Client: A leucine sits in a target loop, next to a glycine, on the surface this antibody Fv faces. The target is a 4Fe-4S Mo/W bis-MGD-type domain-containing protein.

Its sequence is: MKEMICILCPMGCHLNIDIENDYKVTGNSCPKGAVYGKEELIAPKRVVTSIVRVSGGIHHMVPVKTDKPIPKELIFQCMELLKDIKIQSPQKIGAVVLNNILGTDANIVLTRDI

The starting Fv is: VH: EVQLVQSGAEVKKPGESLKISCKGSGYSLTSDHIAWVRQMPGKGLEWMGMILMDYNIIRYSPSFQGQVTISADKSITTAYLQWSSLKASDTAMYYCARYEFLGPRLTPYWGQGTLVTVSS VL: DIVMTQTPLSSPVTLGQPASISCRSSQSSKNVVISKYSSWLQQRPGQPPRLLIYKMSKRDSGVPDRFSGSGAGTDFTLKISRVEAEDVGVYYCMQAVSGPATFGGGTKVEIK

Folding the sequences together gives this model.
Amino acid sequence: MKEMICILCPMGCHLNIDIENDYKVTGNSCPKGAVYGKEELIAPKRVVTSIVRVSGGIHHMVPVKTDKPIPKELIFQCMELLKDIKIQSPQKIGAVVLNNILGTDANIVLTRDI
Amino acid sequence: EVQLVQSGAEVKKPGESLKISCKGSGYSLTSDHIAWVRQMPGKGLEWMGMILMDYNIIRYSPSFQGQVTISADKSITTAYLQWSSLKASDTAMYYCARYEFLGPRLTPYWGQGTLVTVSS
Amino acid sequence: DIVMTQTPLSSPVTLGQPASISCRSSQSSKNVVISKYSSWLQQRPGQPPRLLIYKMSKRDSGVPDRFSGSGAGTDFTLKISRVEAEDVGVYYCMQAVSGPATFGGGTKVEIK
Repeated sequence: MKEMICILCPMGCHLNIDIENDYKVTGNSCPKGAVYGKEELIAPKRVVTSIVRVSGGIHHMVPVKTDKPIPKELIFQCMELLKDIKIQSPQKIGAVVLNNILGTDANIVLTRDI
Repeated sequence: EVQLVQSGAEVKKPGESLKISCKGSGYSLTSDHIAWVRQMPGKGLEWMGMILMDYNIIRYSPSFQGQVTISADKSITTAYLQWSSLKASDTAMYYCARYEFLGPRLTPYWGQGTLVTVSS
Repeated sequence: DIVMTQTPLSSPVTLGQPASISCRSSQSSKNVVISKYSSWLQQRPGQPPRLLIYKMSKRDSGVPDRFSGSGAGTDFTLKISRVEAEDVGVYYCMQAVSGPATFGGGTKVEIK
């Protein structure tokens, strides 16, 4: 049995997941809580936020994020790649810095104008 | 030791279907990224697409989108490349490659190749 | 898509002499992450590709020290200090940092 908190709504259900019984979820108040519990254990994903360097303007750094969640186990390598990025101003919020990072369906995008 | 073993050579006629396989061993099942790469006779390497088995995320090169189907069976650590209707222009060597995005290399380990010959 | 432009297409070399292969990525000079995480592959006749260099300059396990990689900006280079008969084959640069993964066109190294 594995325990976690469902974060899909303010209820904050305490979930129990039976890994040995096809990831059966109990403690959920809705069907979405059962899906959340199973997927969080099998294939956890996270949105990554960070900063990258900027040249050619008054800003030296700009915040970036992944535009979709990426596999949790790829976060470290994603952060390592971001350390080596330097972009030229001007750029608009939402501009793509890298496509399909680490073989995922997520892009790295700006969260601010520079 | 990481090993990728591909299914054997295929000789087919235009219009036939085909599914070739790439079975992995010697590594963790939870982190595999399997890519397919085409090499036409006498030509270079072309990335066709990739599957992240743990997440069932499938990405295709624009040139191959809709032309092939990539799939996997994680329970046997096997990735597949499928054609519903082969053309003579599909004659090529097909490699599978495991991308180790979790390691420091960010580079593939290669299978031995599957030669597909499509001729009337 | 990131285009990897590789030169020369063919490099006939006398045994024991050096060879140099260049690759340029289409990524603008504003972003060096492509070249820093670039790789070089060797494909001997009749064999699958084999990793030689990763992260621009790091040799993979079992790769002789006569192979070296270097680069600046969008350009990077594979050098073989003294070509041996076993080095005959086609060499490819590649990147997998910005999807889709892309390869250079290949450089055939052969003994003249």

Consultant: The structures are modelled, and every verdict on binding is a prediction drawn from them, with nothing measured. H: and L: mark the binder's heavy and light chains, and unprefixed residues are the target's. Numbering runs sequentially along each chain.

Client: Take H:G103R. This CDR-H3 glycine only brushes Gln77. How does arginine fare?

Consultant: It ranks far lower than the start, with no reliable pose. The loop may need glycine's small size or flexibility, though there are no contacts to confirm that.

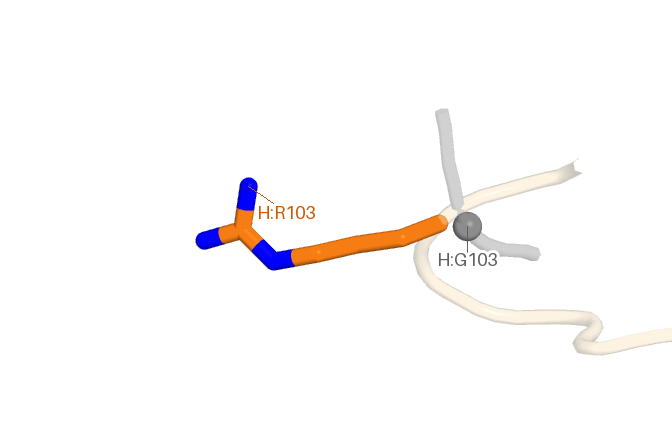
H:G103R is overlaid on the earlier pose, with no target residue near enough to draw; close-ups show old side chains gray, new ones orange and target residues blue. Each close-up shows one of several predicted models, with close polar atoms joined by dashes; the description keeps to bonds found in a majority of the models.

Client: What about L:K30V, in CDR-L1, where the lysine rests against Gln88?

Consultant: That variant ranks higher and becomes the incumbent, the design that later replacements build on. The valine meets the target's Val97, while L:Val33 loses contact with Leu81. A compact nonpolar side chain probably suits this hydrophobic patch better than a long, charged one.

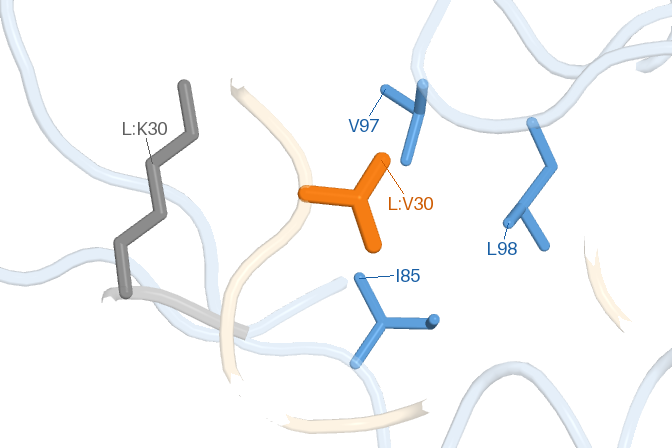
L:K30V appears with Ile85, Val97 and Leu98, the old binder overlaid on the new pose.

Client: In CDR-H2, H:Ile57 lies against Pro71, Thr104 and Asp105. What does H:I57H do?

Consultant: It ranks lower, so isoleucine stays. Histidine keeps only Asp105, and H:Arg59 loses its packing with Thr104. A flat, polar ring seems a poorer fit between Pro71 and Thr104.

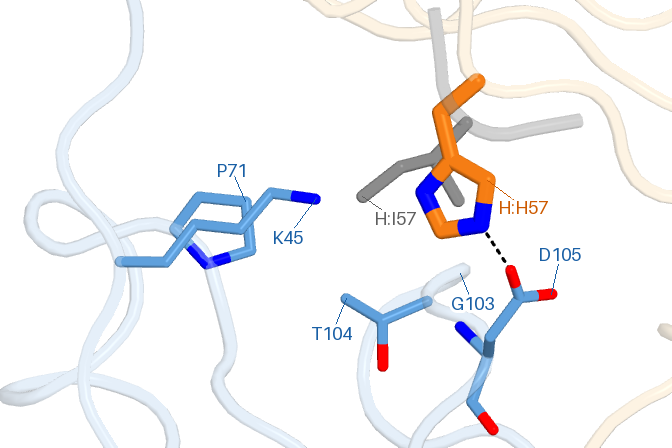
H:I57H is shown with Lys45, Pro71, Gly103, Thr104 and Asp105.

Client: And L:G99A? This CDR-L3 glycine shares a backbone-to-backbone hydrogen bond with Asn99.

Consultant: With just an added methyl group, the variant ranks far lower and cannot be placed with confidence. The bond may require a close approach or a backbone shape that glycine allows best.

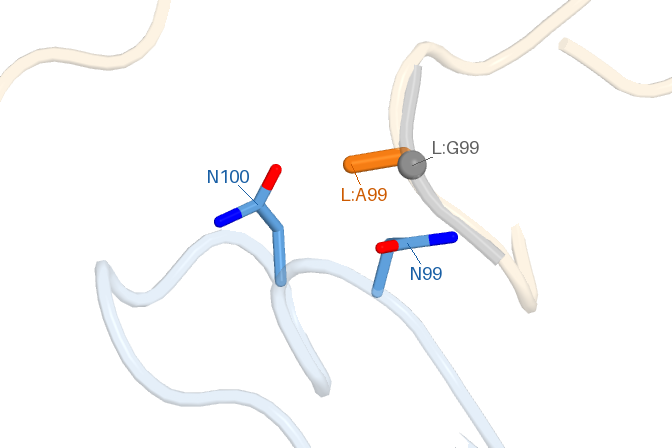
L:G99A is overlaid on the earlier pose beside Asn99 and Asn100.

Client: H:Phe101, in CDR-H3, grazes Leu74 and Gln77. How does H:F101V compare?

Consultant: The ranking is about level, and the incumbent keeps phenylalanine. Valine packs against Leu74, and its backbone hydrogen-bonds to Gln77. Those gains may simply offset the loss of the ring.

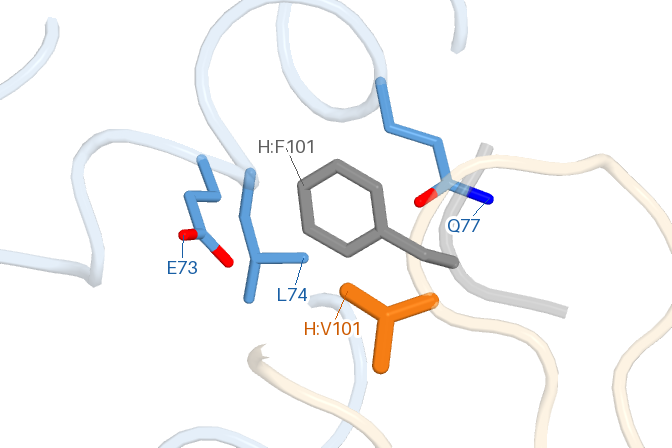
H:F101V is shown with Glu73, Leu74 and Gln77.

Client: What happens with L:V33F? The CDR-L1 valine is in light contact with Asp84 and Ile85.

Consultant: Phenylalanine ranks far lower, and no dependable pose emerges. Crowding is a plausible cause, since light contact need not mean there is room for a ring.

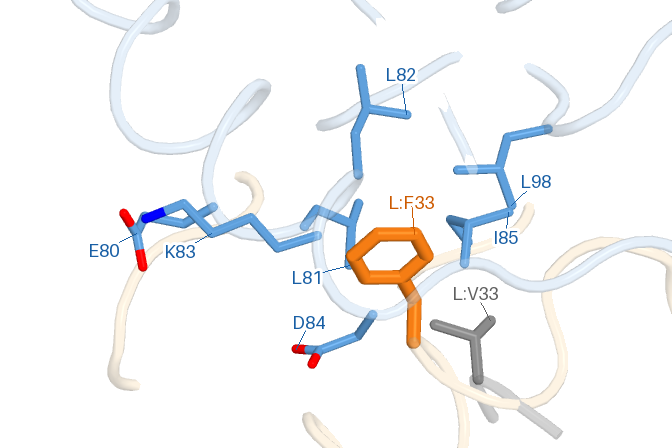
L:V33F is overlaid on the earlier pose near Leu81, Asp84, Ile85 and Leu98.

Client: Back at H:Ile57, against Pro71, Thr104 and Asp105, what of H:I57M?

Consultant: It roughly ties with the incumbent and is not adopted. Methionine holds Pro71 and Thr104 but gives up Asp105. Histidine does the reverse and ranks lower, which suggests that Pro71 and Thr104 are the more valuable partners.

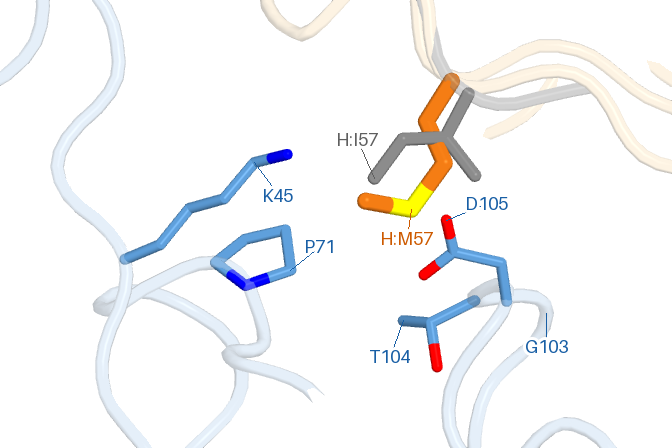
H:I57M appears among Lys45, Pro71, Gly103, Thr104 and Asp105.

Client: H:Arg59, in CDR-H2, hydrogen-bonds to Asn100 and lies against it, Thr104 and Asp105. Where does H:R59S land?

Consultant: It ranks higher and is carried forward. Serine only skims Asn100, Gly103 and Thr104, and L:Tyr37 loses its hydrogen bond and packing with Asp84, so the contacts do not explain the gain. Perhaps confining a long, charged side chain here costs more than it returns.

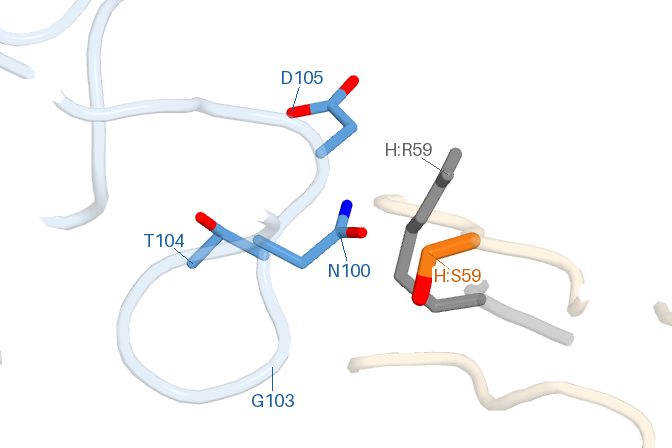
H:R59S is shown with Asn100, Gly103, Thr104 and Asp105.

Client: In the same loop, H:Leu52 leans on Pro71. What about H:L52D?

Consultant: Aspartate ranks far lower. It hardly reaches Pro71, although H:Tyr55 gains a hydrogen bond to the Pro44 backbone and L:Tyr37 regains one to Asp84. Trading nonpolar packing for a charge beside proline probably outweighs both.

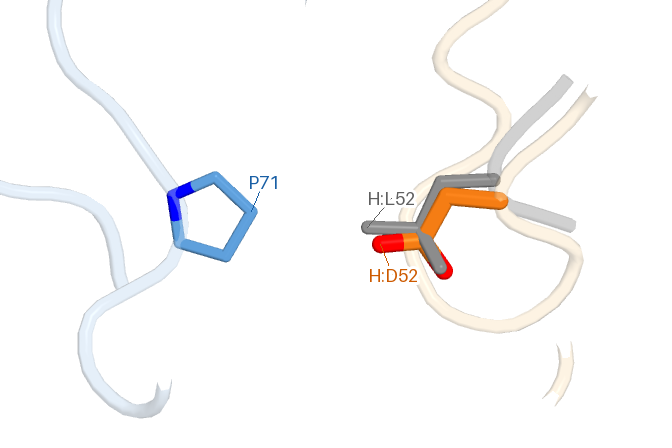
H:L52D is shown beside Pro71.

Client: Consider H:H33T/H:F101Y. The CDR-H1 histidine just brushes Leu102, and in this incumbent the phenylalanine sits against Leu102 and Gly103.

Consultant: Together they rank higher, giving a new incumbent. Threonine has no steady target contact, while tyrosine packs against Glu73, Leu74 and Leu102. H:Tyr99 and H:Pro104 also settle onto Leu102, the proline meets Gln77, and L:Val33 leaves Ile85. Fuller enclosure of Leu102 may be the benefit, but neither replacement can be credited alone.

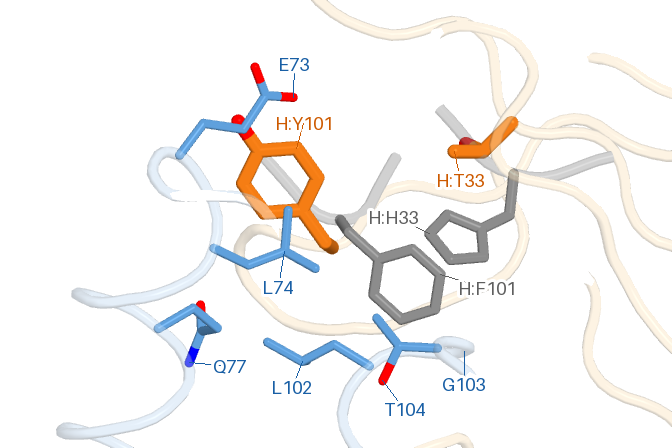
H:H33T/H:F101Y appears with Glu73, Leu74, Gln77, Leu102, Gly103 and Thr104.

Client: How about H:Y55D/L:S98Q? The CDR-H2 tyrosine touches Ala43, Lys45, Pro71 and Glu73, hydrogen-bonding to that glutamate. The CDR-L3 serine bonds to the Asn99 backbone.

Consultant: This pair ranks far lower and has no trustworthy pose. Aspartate removes a broad ring and could repel Glu73, while glutamine may be too long for serine's bond. Either or both could be responsible.

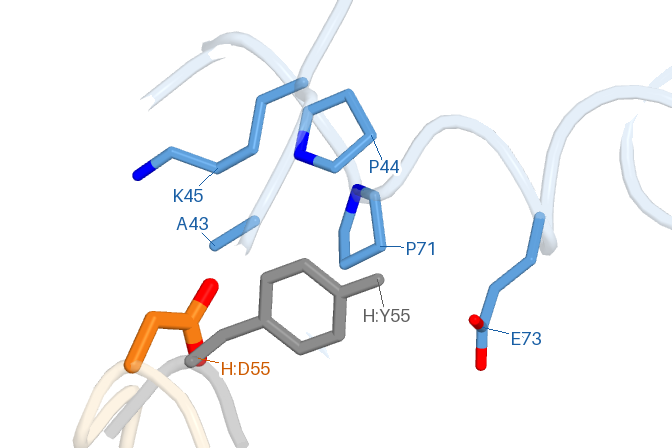
H:Y55D is overlaid on the earlier pose with Ala43, Pro44, Lys45, Pro71 and Glu73.

Client: L:Gly99 still has its backbone bond to Asn99. What does L:G99T give?

Consultant: A variant that ranks far lower. Threonine packs against Asn100 and bonds to its backbone, but the Asn99 bond is gone, as is the packing of H:Tyr55 on Glu73. A side chain here seems to shift how the loops meet.

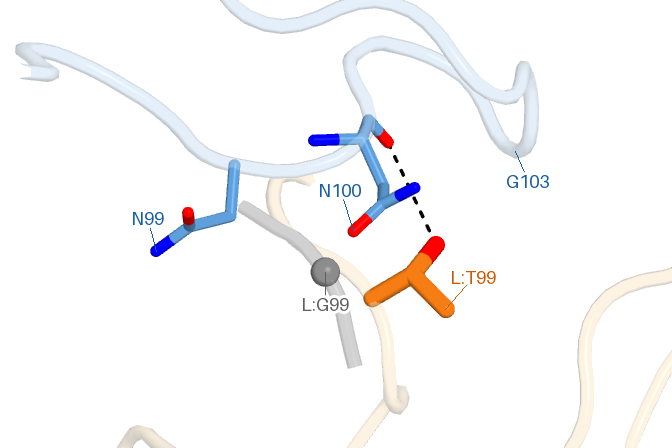
L:G99T is shown with Asn99, Asn100 and Gly103.

Client: In CDR-L1, L:Tyr37 now hydrogen-bonds to Gln77 and rests on Leu81. And with L:Y37F?

Consultant: Without the hydroxyl, the design ranks far lower. The ring keeps Leu81, but the Gln77 bond disappears. CDR-H3 also loses packing: H:Tyr99 with Leu102, H:Tyr101 with Glu73, and H:Pro104 with Gln77. The hydroxyl may help seat both chains against the target.

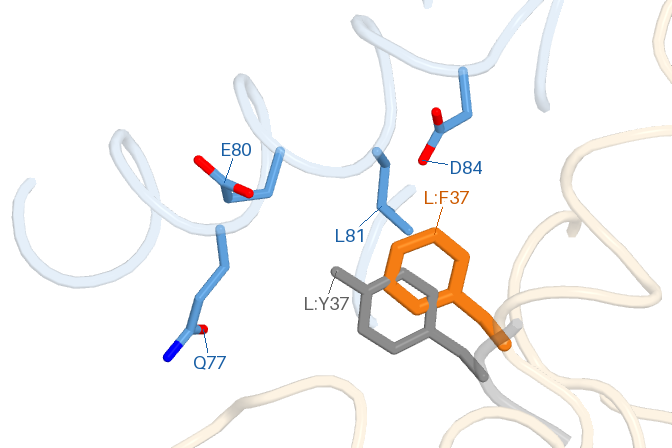
L:Y37F appears with Gln77, Glu80, Leu81 and Asp84.

Client: What of H:Y101R/L:G99Q? The tyrosine contacts Glu73, Leu74 and Leu102, and the glycine pairs with the Asn99 backbone.

Consultant: The incumbent stays, as this variant ranks far lower. Arginine finds no steady partner, and glutamine lies against Asn100 without the Asn99 bond. H:Tyr99 leaves Leu102, and H:Gly103 and H:Pro104 lose their hold on Gln77. New packing of H:Leu52 on Gly103 and L:Val33 on Ile85 evidently does not compensate. Losing the glycine could suffice, judging by alanine and threonine, so arginine's share is unclear.

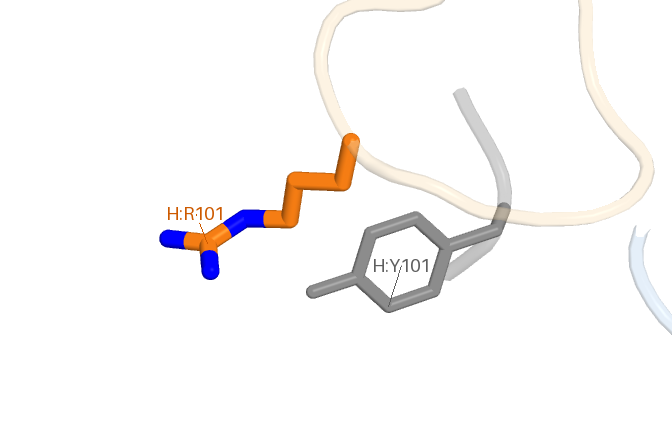
H:Y101R is shown with the old binder overlaid on the new pose and no target residue near enough to draw.

Client: Which design is best overall?

Consultant: The one carrying H:H33T/H:R59S/H:F101Y/L:K30V. It ranks far higher than the start in predicted binding, and its interface is modelled with moderate confidence.

Its sequence is: VH: EVQLVQSGAEVKKPGESLKISCKGSGYSLTSDTIAWVRQMPGKGLEWMGMILMDYNIISYSPSFQGQVTISADKSITTAYLQWSSLKASDTAMYYCARYEYLGPRLTPYWGQGTLVTVSS VL: DIVMTQTPLSSPVTLGQPASISCRSSQSSVNVVISKYSSWLQQRPGQPPRLLIYKMSKRDSGVPDRFSGSGAGTDFTLKISRVEAEDVGVYYCMQAVSGPATFGGGTKVEIK

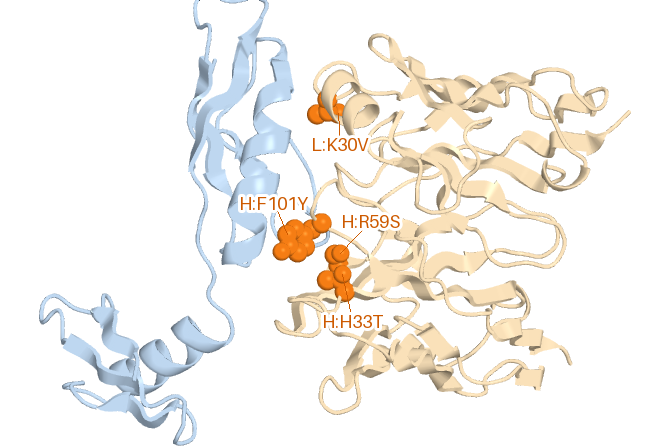
The whole final complex shows the target pale blue, the binder pale orange and side chains that differ from the start as orange spheres.

Client: So what does this target want from a binder?

Consultant: The predictions favor nonpolar packing secured by well-placed hydrogen bonds. The rings of H:Tyr99, H:Tyr101 and H:Pro104 gather around Leu102, with H:Tyr101 supported only in company with H:Thr33. Near Pro71, they favor leucine over aspartate at H:52, isoleucine or methionine at H:57, and probably the broad ring of H:Tyr55. At H:59, serine is preferred to arginine, and in the final model it bonds to the Gly103 backbone.

On the light chain, they favor compact hydrophobic side chains: L:Val30, now against Ile85 and Leu98, and L:Val33, against Leu81 and Asp84. The hydroxyl of L:Tyr37 should reach Gln77, and the backbone of L:Gly99 should pair with Asn99. L:Lys36 forms a salt bridge with Asp84, though no variant tests it.

They disfavor a side chain at L:99, bulk at L:33 or H:103, histidine at H:57 and negative charge beside Pro71.